User: The target is the Stn1 C-terminal domain-containing protein from Biomphalaria.

Target sequence: MCILMQKDASAKTDDLETAKRDALETLTSVLLHLESSNGCVLSRPGQIFEVIRPGCPLANKVMAIINEACAGGKNAERGCHRLQVEDTLRRSRDYSSVPACVVTYLLDCLETSSDLFMSEPQRYMALQT

Starting antibody Fv: VH: EVQLLESGGDLIQPGGSLRLSCAASGVTLSDNNMSWVRQAPGKGLEWVSIILIKGKTFYADSVKGRFTISRDNSKNTLYLQMHSLRAEDTAVYYCARGDGNLAMDVWGKGTTVTVSS VL: DIVMTQSPSFLSASVGDRVTITCRASQGIRNKLAWYQQKPGKAPKLLIQAADTLQSGVPSRFSGSGSGTEFTLTISSLQPEDFATYYCQQTKVLPLTFGQGTKVEIK

Predicted complex (target, then binder):
């Protein structure tokens, strides 16, 4: 990427802009593939990709969903089912199009960091908060 | 230094009731996930119950409906109230502190419950 | 429930031997596995959590490895004080479950 941006001379300015555009398109394609195959990044409006990890914006949203579900409701004592997380995200303004593999990757990350545990298969609760 | 000390184990007839206590020092019980684990004579370890920091409780199916885990924060003491005791409840009962990964990093010395006619 | 199966159930070895104990989970548990040592008449002692994280005060001859469904506890040079029963435990989902134990006897 940096090599393409080091081209010389103003007469080659169109070649540099074309190479920059091609590199950005390639990077975007790789990140979209990473999103769909791994779930470790999330595409956002404006050609932004969020890195999925504890404390990222999606992680904060998902933790809030789980904590609210566990604070009340008929099944609050059992933990928040993964499908309820996905359903709540689908109805949200900002995260209506989050792929299931991104939710899987995020939930695995939050378990690894000990933010969550499974109270039952596919049901999550906050462990420490 | 964190220390856990169980008490209340006894010989009791089937159908009886018993309350186990676990006194803690060097740790505030309400800041920790706490578990009961039992070990029948000559057998392995079996998780019995957990109380989470926020007070929510969970039980193994073998004791659900018969045992109740609780704590008294003013006494810094964990309890296991046992009802409808059966011969298969005969075991050494340990209280244990869960760490951030639910591994049990501090254990008491255990108290023995024997259920026999 | 996640069934944890240890092998072997019994093990005889000499002082200085390298000892390996295996633990298999009935379904994937990532790295959510703990190892305990229990000597006769004593409470269990946590050796390793998160599959490979050695607890403070545990001798460096103990190590853990594995992820997913297959896990190993290794004692690189067995000492007389390592005579004990060893348990694995999954910490991924309730109910928390232990392996059946591996009794290590010193020849």
């Amino acid at each position: 990427m940096c090599i393409l941006m080091q081209k010389d001379a103003s007469a080659k300015t169109d070649d540099l802009e074309t190479a920059k555009r091609d590199a950005l398109e390639t990077l975007t394609s790789v990140l979209l593939h990473l999103e769909s195959s791994n779930g470790c990044v999330l595409s956002r409006p404006g050609q932004i990709f969020e890195v999925i990890r504890p404390g990222c914006p999606l992680a904060n949203k998902v933790m809030a969903i789980i904590n609210e579900a566990c604070a009340g409701g008929k099944n609050a004592e059992r933990g928040c089912h993964r499908l309820q997380v996905e359903d709540t995200l689908r109805r949200s303004r900002d995260y209506s199009s989050v792929p299931a593999c991104v939710v899987t990757y995020l939930l695995d990350c939050l378990e690894t960091s000990s933010d969550l545990f499974m109270s039952e298969p596919q049901r999550y609760m906050a462990l420490q908060t | 230094e964190v220390q856990l000390l169980e008490s209340g184990g006894d010989l009791i007839q089937p159908g009886g009731s018993l309350r186990l206590s676990c006194a803690a020092s060097g740790v505030t019980l309400s800041d920790n996930n706490m578990s009961w684990v039992r070990q029948a004579p000559g057998k392995g370890l079996e998780w019995v119950s957990i109380i989470l920091i926020k007070g929510k409780t969970f039980y193994a199916d073998s004791v659900k409906g018969r045992f109740t885990i609780s704590r008294d924060n003013s006494k810094n003491t964990l309890y296991l109230q046992m009802h409808s005791l059966r011969a298969e409840d005969t075991a050494v009962y340990y209280c244990a502190r869960g760490d951030g990964n639910l591994a049990m990093d501090v254990w008491g010395k255990g108290t023995t419950v024997t259920v026999s006619s | 429930d996640i069934v944890m199966t240890q092998s072997p159930s019994f093990l005889s070895a000499s002082v200085g031997d390298r000892v390996t104990i295996t633990c298999r989970a009935s379904q994937g548990i990532r790295n959510k596995l703990a190892w305990y040592q229990q000597k006769p008449g004593k409470a269990p002692k946590l050796l390793i959590q998160a599959a490979d994280t050695l607890q403070s005060g545990v001798p460096s001859r103990f190590s853990g490895s594995g992820s997913g469904t297959e896990f190993t506890l290794t004692i690189s040079s067995l000492q007389p004080e390592d005579f004990a029963t060893y348990y694995c435990q999954q910490t991924k989902v309730l109910p928390l479950t232990f392996g059946q134990g591996t009794k290590v006897e010193i020849k």

All structures and binding effects here are computed, not measured.

Numbering each chain sequentially, what does light-chain L94Y do?

Model: It ranks lower. Light-chain Leu94, in CDR-L3, packs against target Phe117 and forms a backbone-to-backbone hydrogen bond with target Met118. Tyrosine has no reliable pose, but its ring may be too bulky beside this strand.

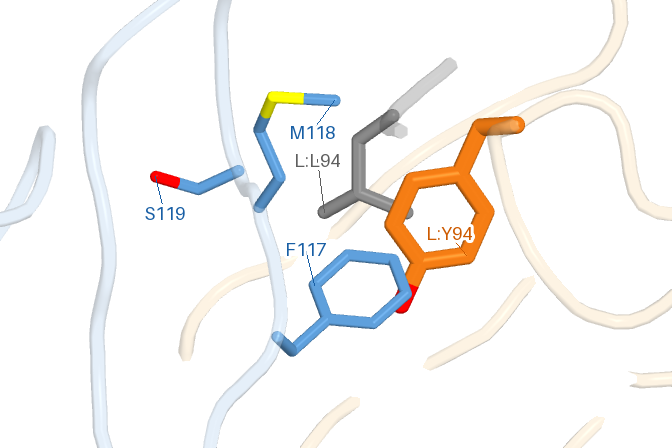
Light-chain L94Y near target Phe117, Met118 and Ser119, with the old side chain gray, the new one orange and target residues blue. These views use one predicted model apiece and draw its polar contacts as dashes; a bond that most other predictions lack is treated as absent in the text.

User: What about heavy-chain G100S?

Model: Predicted binding is essentially unchanged, so the incumbent stays. The backbone of heavy-chain Gly100, in CDR-H3, hydrogen-bonds to target Ser114. Serine could preserve that bond, but its placement is uncertain.

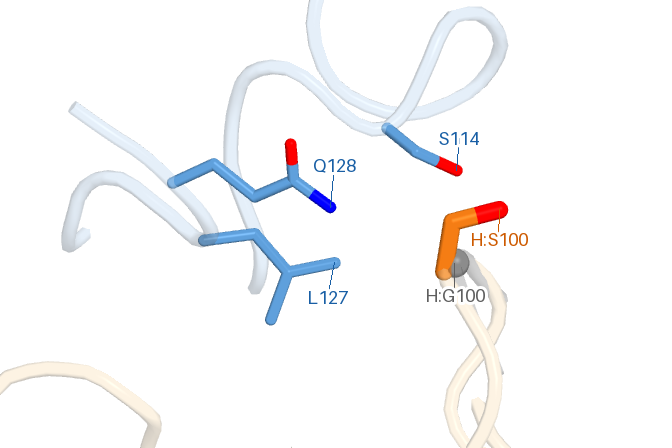
Heavy-chain G100S near target Ser114, Leu127 and Gln128.

User: And heavy-chain N33Y + light-chain K92I + V93I?

Model: The variant ranks about level and is not kept. Heavy-chain Tyr33 rests on target Leu127, which asparagine only grazed, and light-chain Ile93 adds target Pro121 to its contacts with Met118 and Glu120. However, light-chain Ile92 trades a salt bridge with target Glu111 for packing on Met118, and light-chain Lys32 stops packing on that glutamate. Gains and losses plausibly cancel.

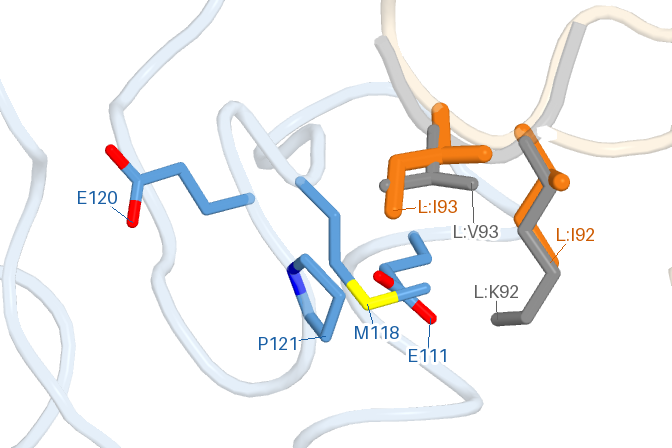
Light-chain K92I + V93I near target Glu111, Met118, Glu120 and Pro121.

User: How does heavy-chain L52K fare?

Model: It is predicted to bind more weakly. Heavy-chain Leu52, in CDR-H2, lies against target Phe117. Lysine cannot be placed confidently, but a charge probably suits that hydrophobic contact poorly.

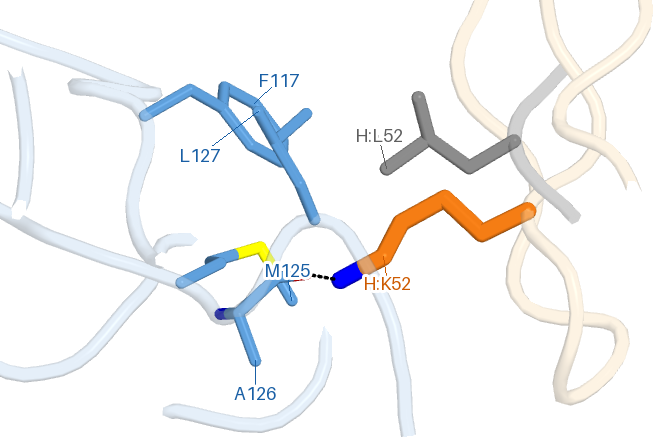
Heavy-chain L52K near target Phe117, Met125 and Leu127.

User: What happens with heavy-chain N33Q + I53L + L102P + light-chain K32E?

Model: Predicted binding is reduced, and the pose is uncertain. In the incumbent, heavy-chain Leu102 covers target Phe117 and Leu127, while light-chain Lys32 bonds to the backbone of target Glu111. Proline might distort CDR-H3, and glutamate might repel the acidic target, but neither effect is isolated.

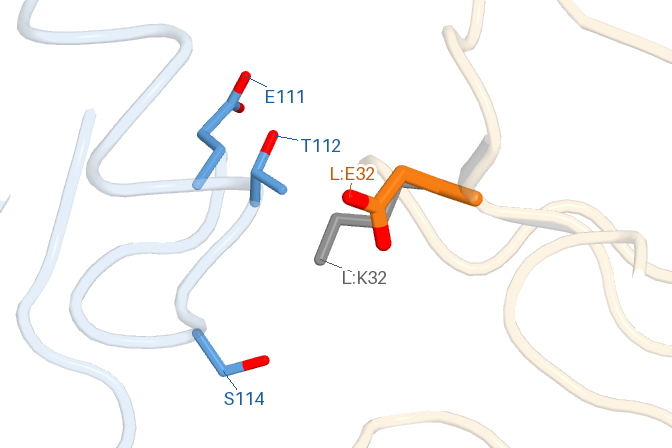
Light-chain K32E, laid onto the incumbent's pose, near target Glu111, Thr112 and Ser114.

User: What does light-chain L94I give?

Model: It ranks below the incumbent, with no dependable pose. Isoleucine is as hydrophobic as leucine but branches nearer the backbone, so shape probably matters beside target Phe117 and Met118.

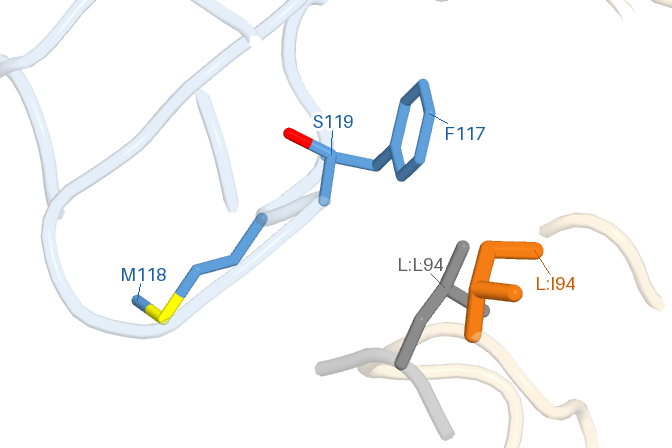
Light-chain L94I near target Phe117, Met118 and Ser119.

User: And light-chain L94R?

Model: Predicted binding is reduced. Target Glu120 is nearby, but no trustworthy pose shows a salt bridge. Like tyrosine and isoleucine, arginine may fit this spot less well than leucine.

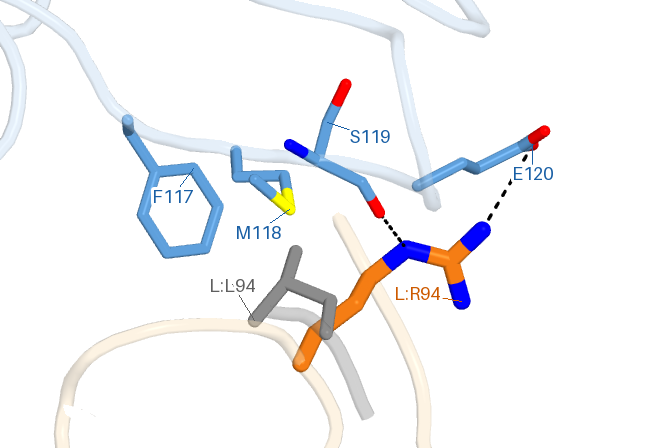
Light-chain L94R near target Phe117, Met118, Ser119 and Glu120.

User: What about heavy-chain N33G + I53K + G100D + light-chain K92Y?

Model: This combination ranks lower. It removes light-chain Lys92's salt bridge to target Glu111 and introduces charges near target Ser114, Leu127 and Gln128. With the structure uncertain, no single cause stands out.

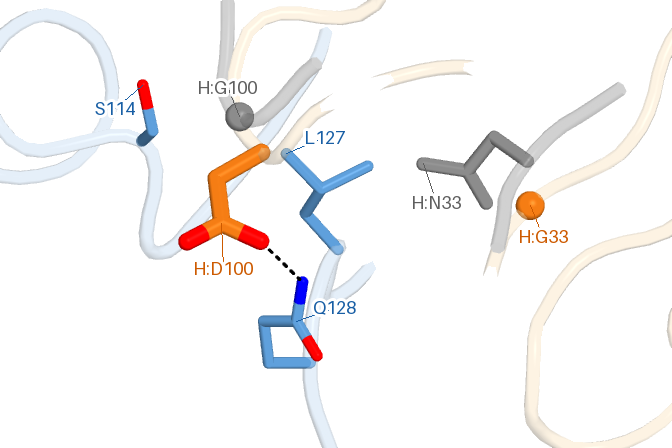
Heavy-chain N33G + G100D near target Ser114, Leu127 and Gln128.

User: What does light-chain K32F do?

Model: It is predicted to bind far more tightly and becomes the incumbent. In CDR-L1, light-chain Lys32 packed on target Glu111 and hydrogen-bonded to its backbone. Phenylalanine gives up the bond but lies across both Glu111 and Thr112 of the target helix. Meanwhile, heavy-chain Asn101 loses its bond to target Ser114, and heavy-chain Leu102 leaves target Leu127. The ring's broader packing apparently outweighs these losses, perhaps because it costs less to bury than a charge.

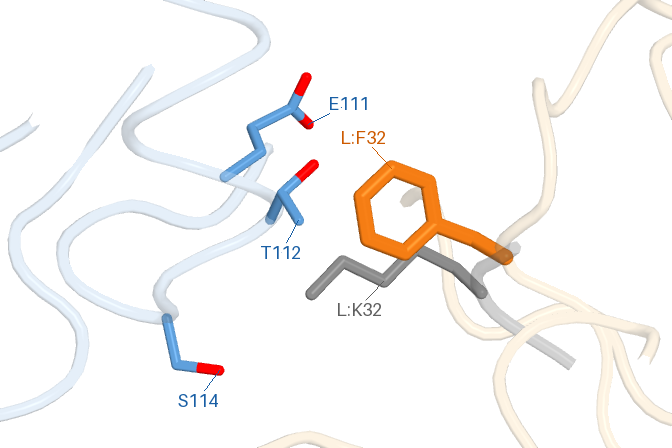
Light-chain K32F near target Glu111, Thr112 and Ser114.

User: How about heavy-chain I53W + F58S + light-chain F32G?

Model: It ranks far lower, without a credible pose. Light-chain Phe32's ring disappears, as does heavy-chain Phe58's, which covered target Phe117, Ser119 and Met125. Tryptophan may also crowd target Gln128, where heavy-chain Ile53 packed. Any of these could contribute.

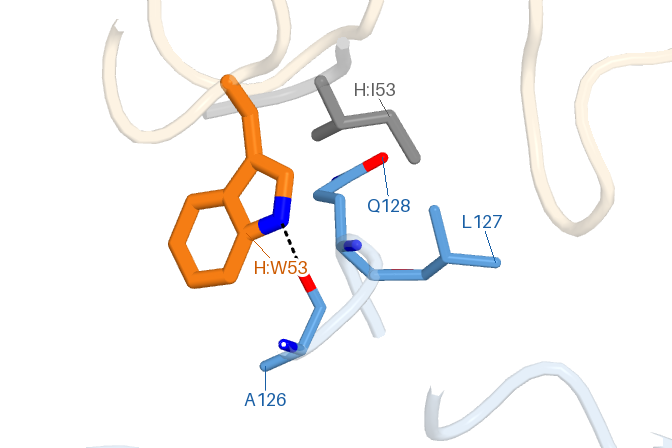
Heavy-chain I53W near target Ala126, Leu127 and Gln128.

User: And heavy-chain N101Q?

Model: Predicted binding is about unchanged, and the substitution is not kept. Heavy-chain Asn101 only brushes target Ser114 and Leu127, whereas the longer glutamine hydrogen-bonds to the backbone of target Thr112. That bond may merely replace one with water.

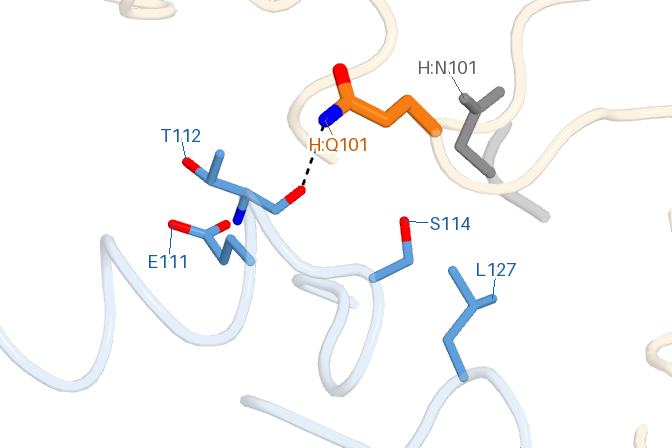
Heavy-chain N101Q near target Glu111, Thr112, Ser114 and Leu127.

User: What comes of heavy-chain I53E + F58V + light-chain R30K + F32W?

Model: Predicted binding is greatly reduced, with no reliable pose. Light-chain Arg30 forms salt bridges with target Asp108 and Glu111 and a hydrogen bond with Thr112, a network lysine may not reproduce. The rings at heavy-chain 58 and light-chain 32 change too, so the cause is unresolved.

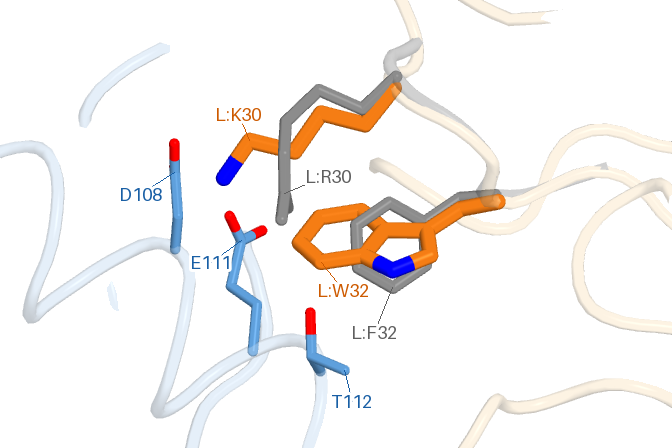
Light-chain R30K + F32W, laid onto the incumbent's pose, near target Asp108, Glu111 and Thr112.

User: What about heavy-chain D31N + K54D + N101Q + L102F?

Model: The variant ranks higher and becomes the incumbent. On the heavy chain, Phe102 keeps leucine's contact with target Phe117, and Gln101 bonds to target Ser114. Heavy-chain Asp54 gives up lysine's packing on target Thr129 and only grazes Gln128, heavy-chain Lys56 loses a bond to target Ala76's backbone, and heavy-chain Asn31 makes no lasting contact. Aromatic packing could help, but only N101Q has been isolated, and it was neutral.

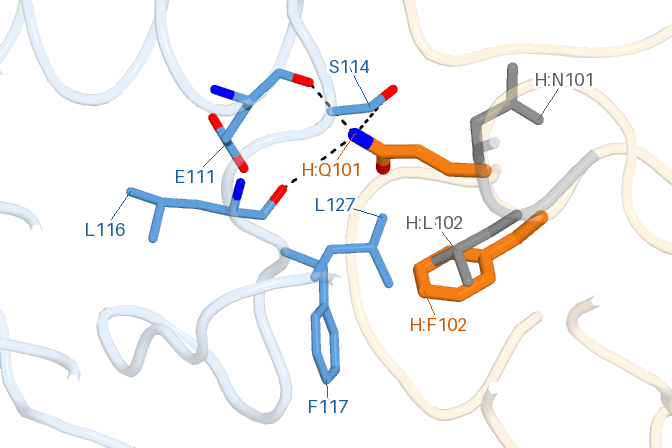
Heavy-chain N101Q + L102F near target Glu111, Ser114, Phe117 and Leu127.

User: And heavy-chain G98L + light-chain D52S + T91Y?

Model: Predicted binding is improved, and these substitutions join the incumbent. None of the positions steadily touches the target, before or after. Elsewhere, heavy-chain Asn33 gains a bond to target Gln128's backbone, and light-chain Phe32 regains packing on target Thr112. The loops may be better supported, though the contacts do not establish why.

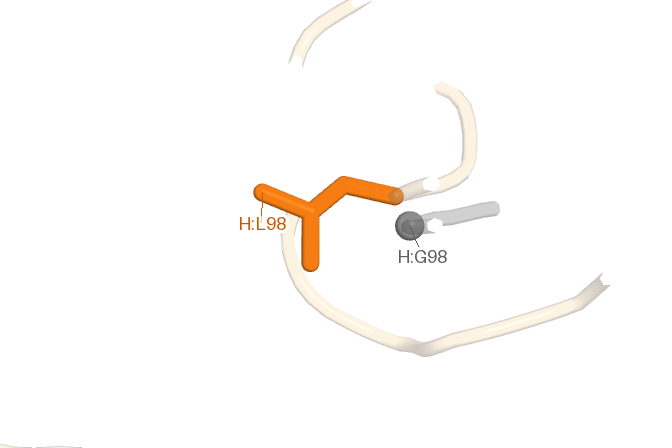
Heavy-chain G98L, with no target residue close enough to draw.

User: What does light-chain L94P do?

Model: It ranks far lower. Proline packs on target Phe117 and Ser119 but lacks a backbone NH, and leucine's hydrogen bond with target Met118 disappears. Heavy-chain Phe58 gains contact with target Ser119, while heavy-chain Asn33, Ile53 and Gln101 lose contacts with target Gln128, Thr129 and Glu111, respectively. The backbone pairing probably helps hold the wider interface in register.

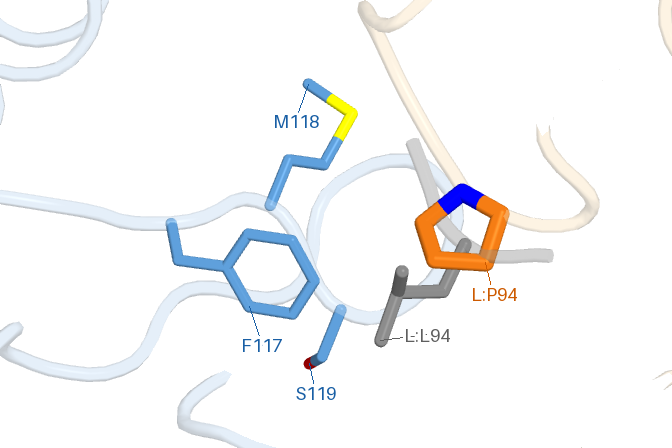
Light-chain L94P near target Phe117, Met118 and Ser119.

User: How does heavy-chain G100L + light-chain R30Y + L94N fare?

Model: It is predicted to bind far more weakly, and its pose is unclear. Tyrosine cannot make light-chain Arg30's salt bridges, asparagine replaces the substitution-sensitive light-chain Leu94, and heavy-chain Leu100 may crowd target Ser114. Their effects cannot be separated.

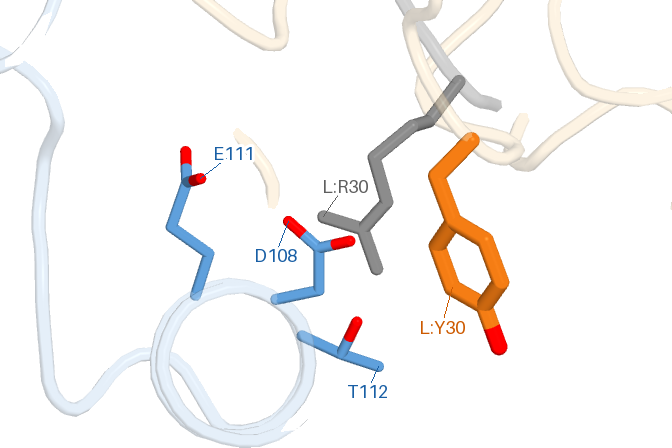
Light-chain R30Y near target Asp108, Glu111 and Thr112.

User: And heavy-chain F102P?

Model: Predicted binding is sharply reduced. Heavy-chain Phe102 packs against target Phe117 and Leu127 in the incumbent. Proline yields no convincing pose, but it probably covers less of this patch than leucine or phenylalanine and may bend CDR-H3.

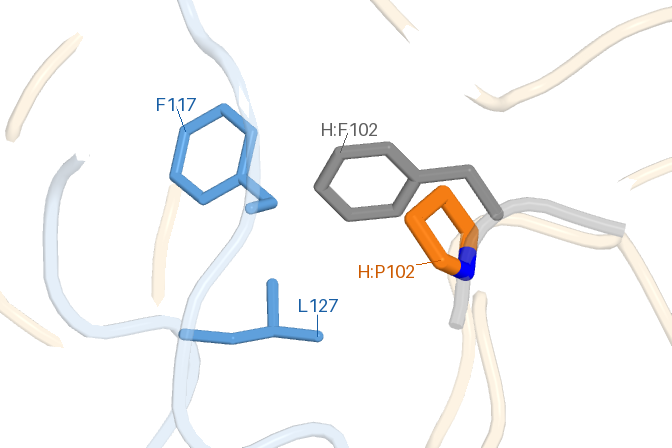
Heavy-chain F102P near target Phe117 and Leu127.

User: Which design ranks highest, and what does this target want?

Model: The incumbent from round 14 ranks far above the start and has a confidently predicted interface. It carries heavy-chain D31N + K54D + G98L + N101Q + L102F and light-chain K32F + D52S + T91Y.

Final sequence: VH: EVQLLESGGDLIQPGGSLRLSCAASGVTLSNNNMSWVRQAPGKGLEWVSIILIDGKTFYADSVKGRFTISRDNSKNTLYLQMHSLRAEDTAVYYCARLDGQFAMDVWGKGTTVTVSS VL: DIVMTQSPSFLSASVGDRVTITCRASQGIRNFLAWYQQKPGKAPKLLIQAASTLQSGVPSRFSGSGSGTEFTLTISSLQPEDFATYYCQQYKVLPLTFGQGTKVEIK

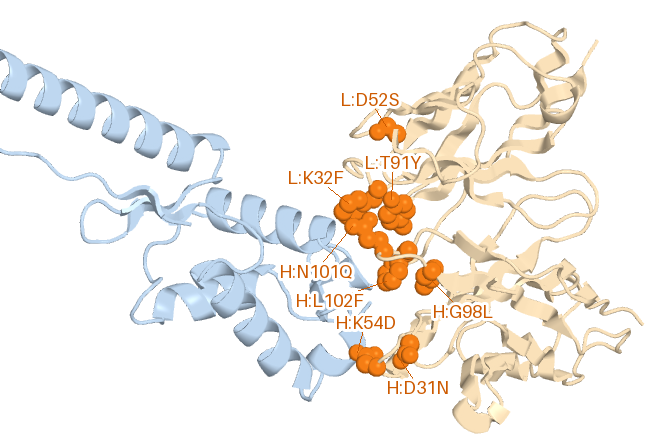
The final complex, with the target pale blue, the binder pale orange and side chains that differ from the start as orange spheres.

The predictions favor hydrophobic side chains around target Phe117, Met125 and Leu127, supplied by heavy-chain Leu52, Phe58 and Phe102. On the target helix, they favor light-chain Phe32 over Glu111 and Thr112, the clearest single gain. Positive charges flank it, with light-chain Arg30 pairing with target Asp108 and Glu111 and light-chain Lys92 with Glu111, although neither is tested alone.

Along the target strand, they favor leucine at light-chain 94, backbone-paired with Met118, and a nonpolar light-chain 93 against Met118, Glu120 and Pro121. A small residue at heavy-chain 100 suits target Ser114, while heavy-chain Asn33 and Gln101 add hydrogen bonds to the target backbone.

They disfavor lysine at heavy-chain 52, proline at heavy-chain 102, and every replacement tried for light-chain Leu94, especially proline. Combinations that remove both the heavy-chain Phe58 and light-chain Phe32 side chains also rank far lower.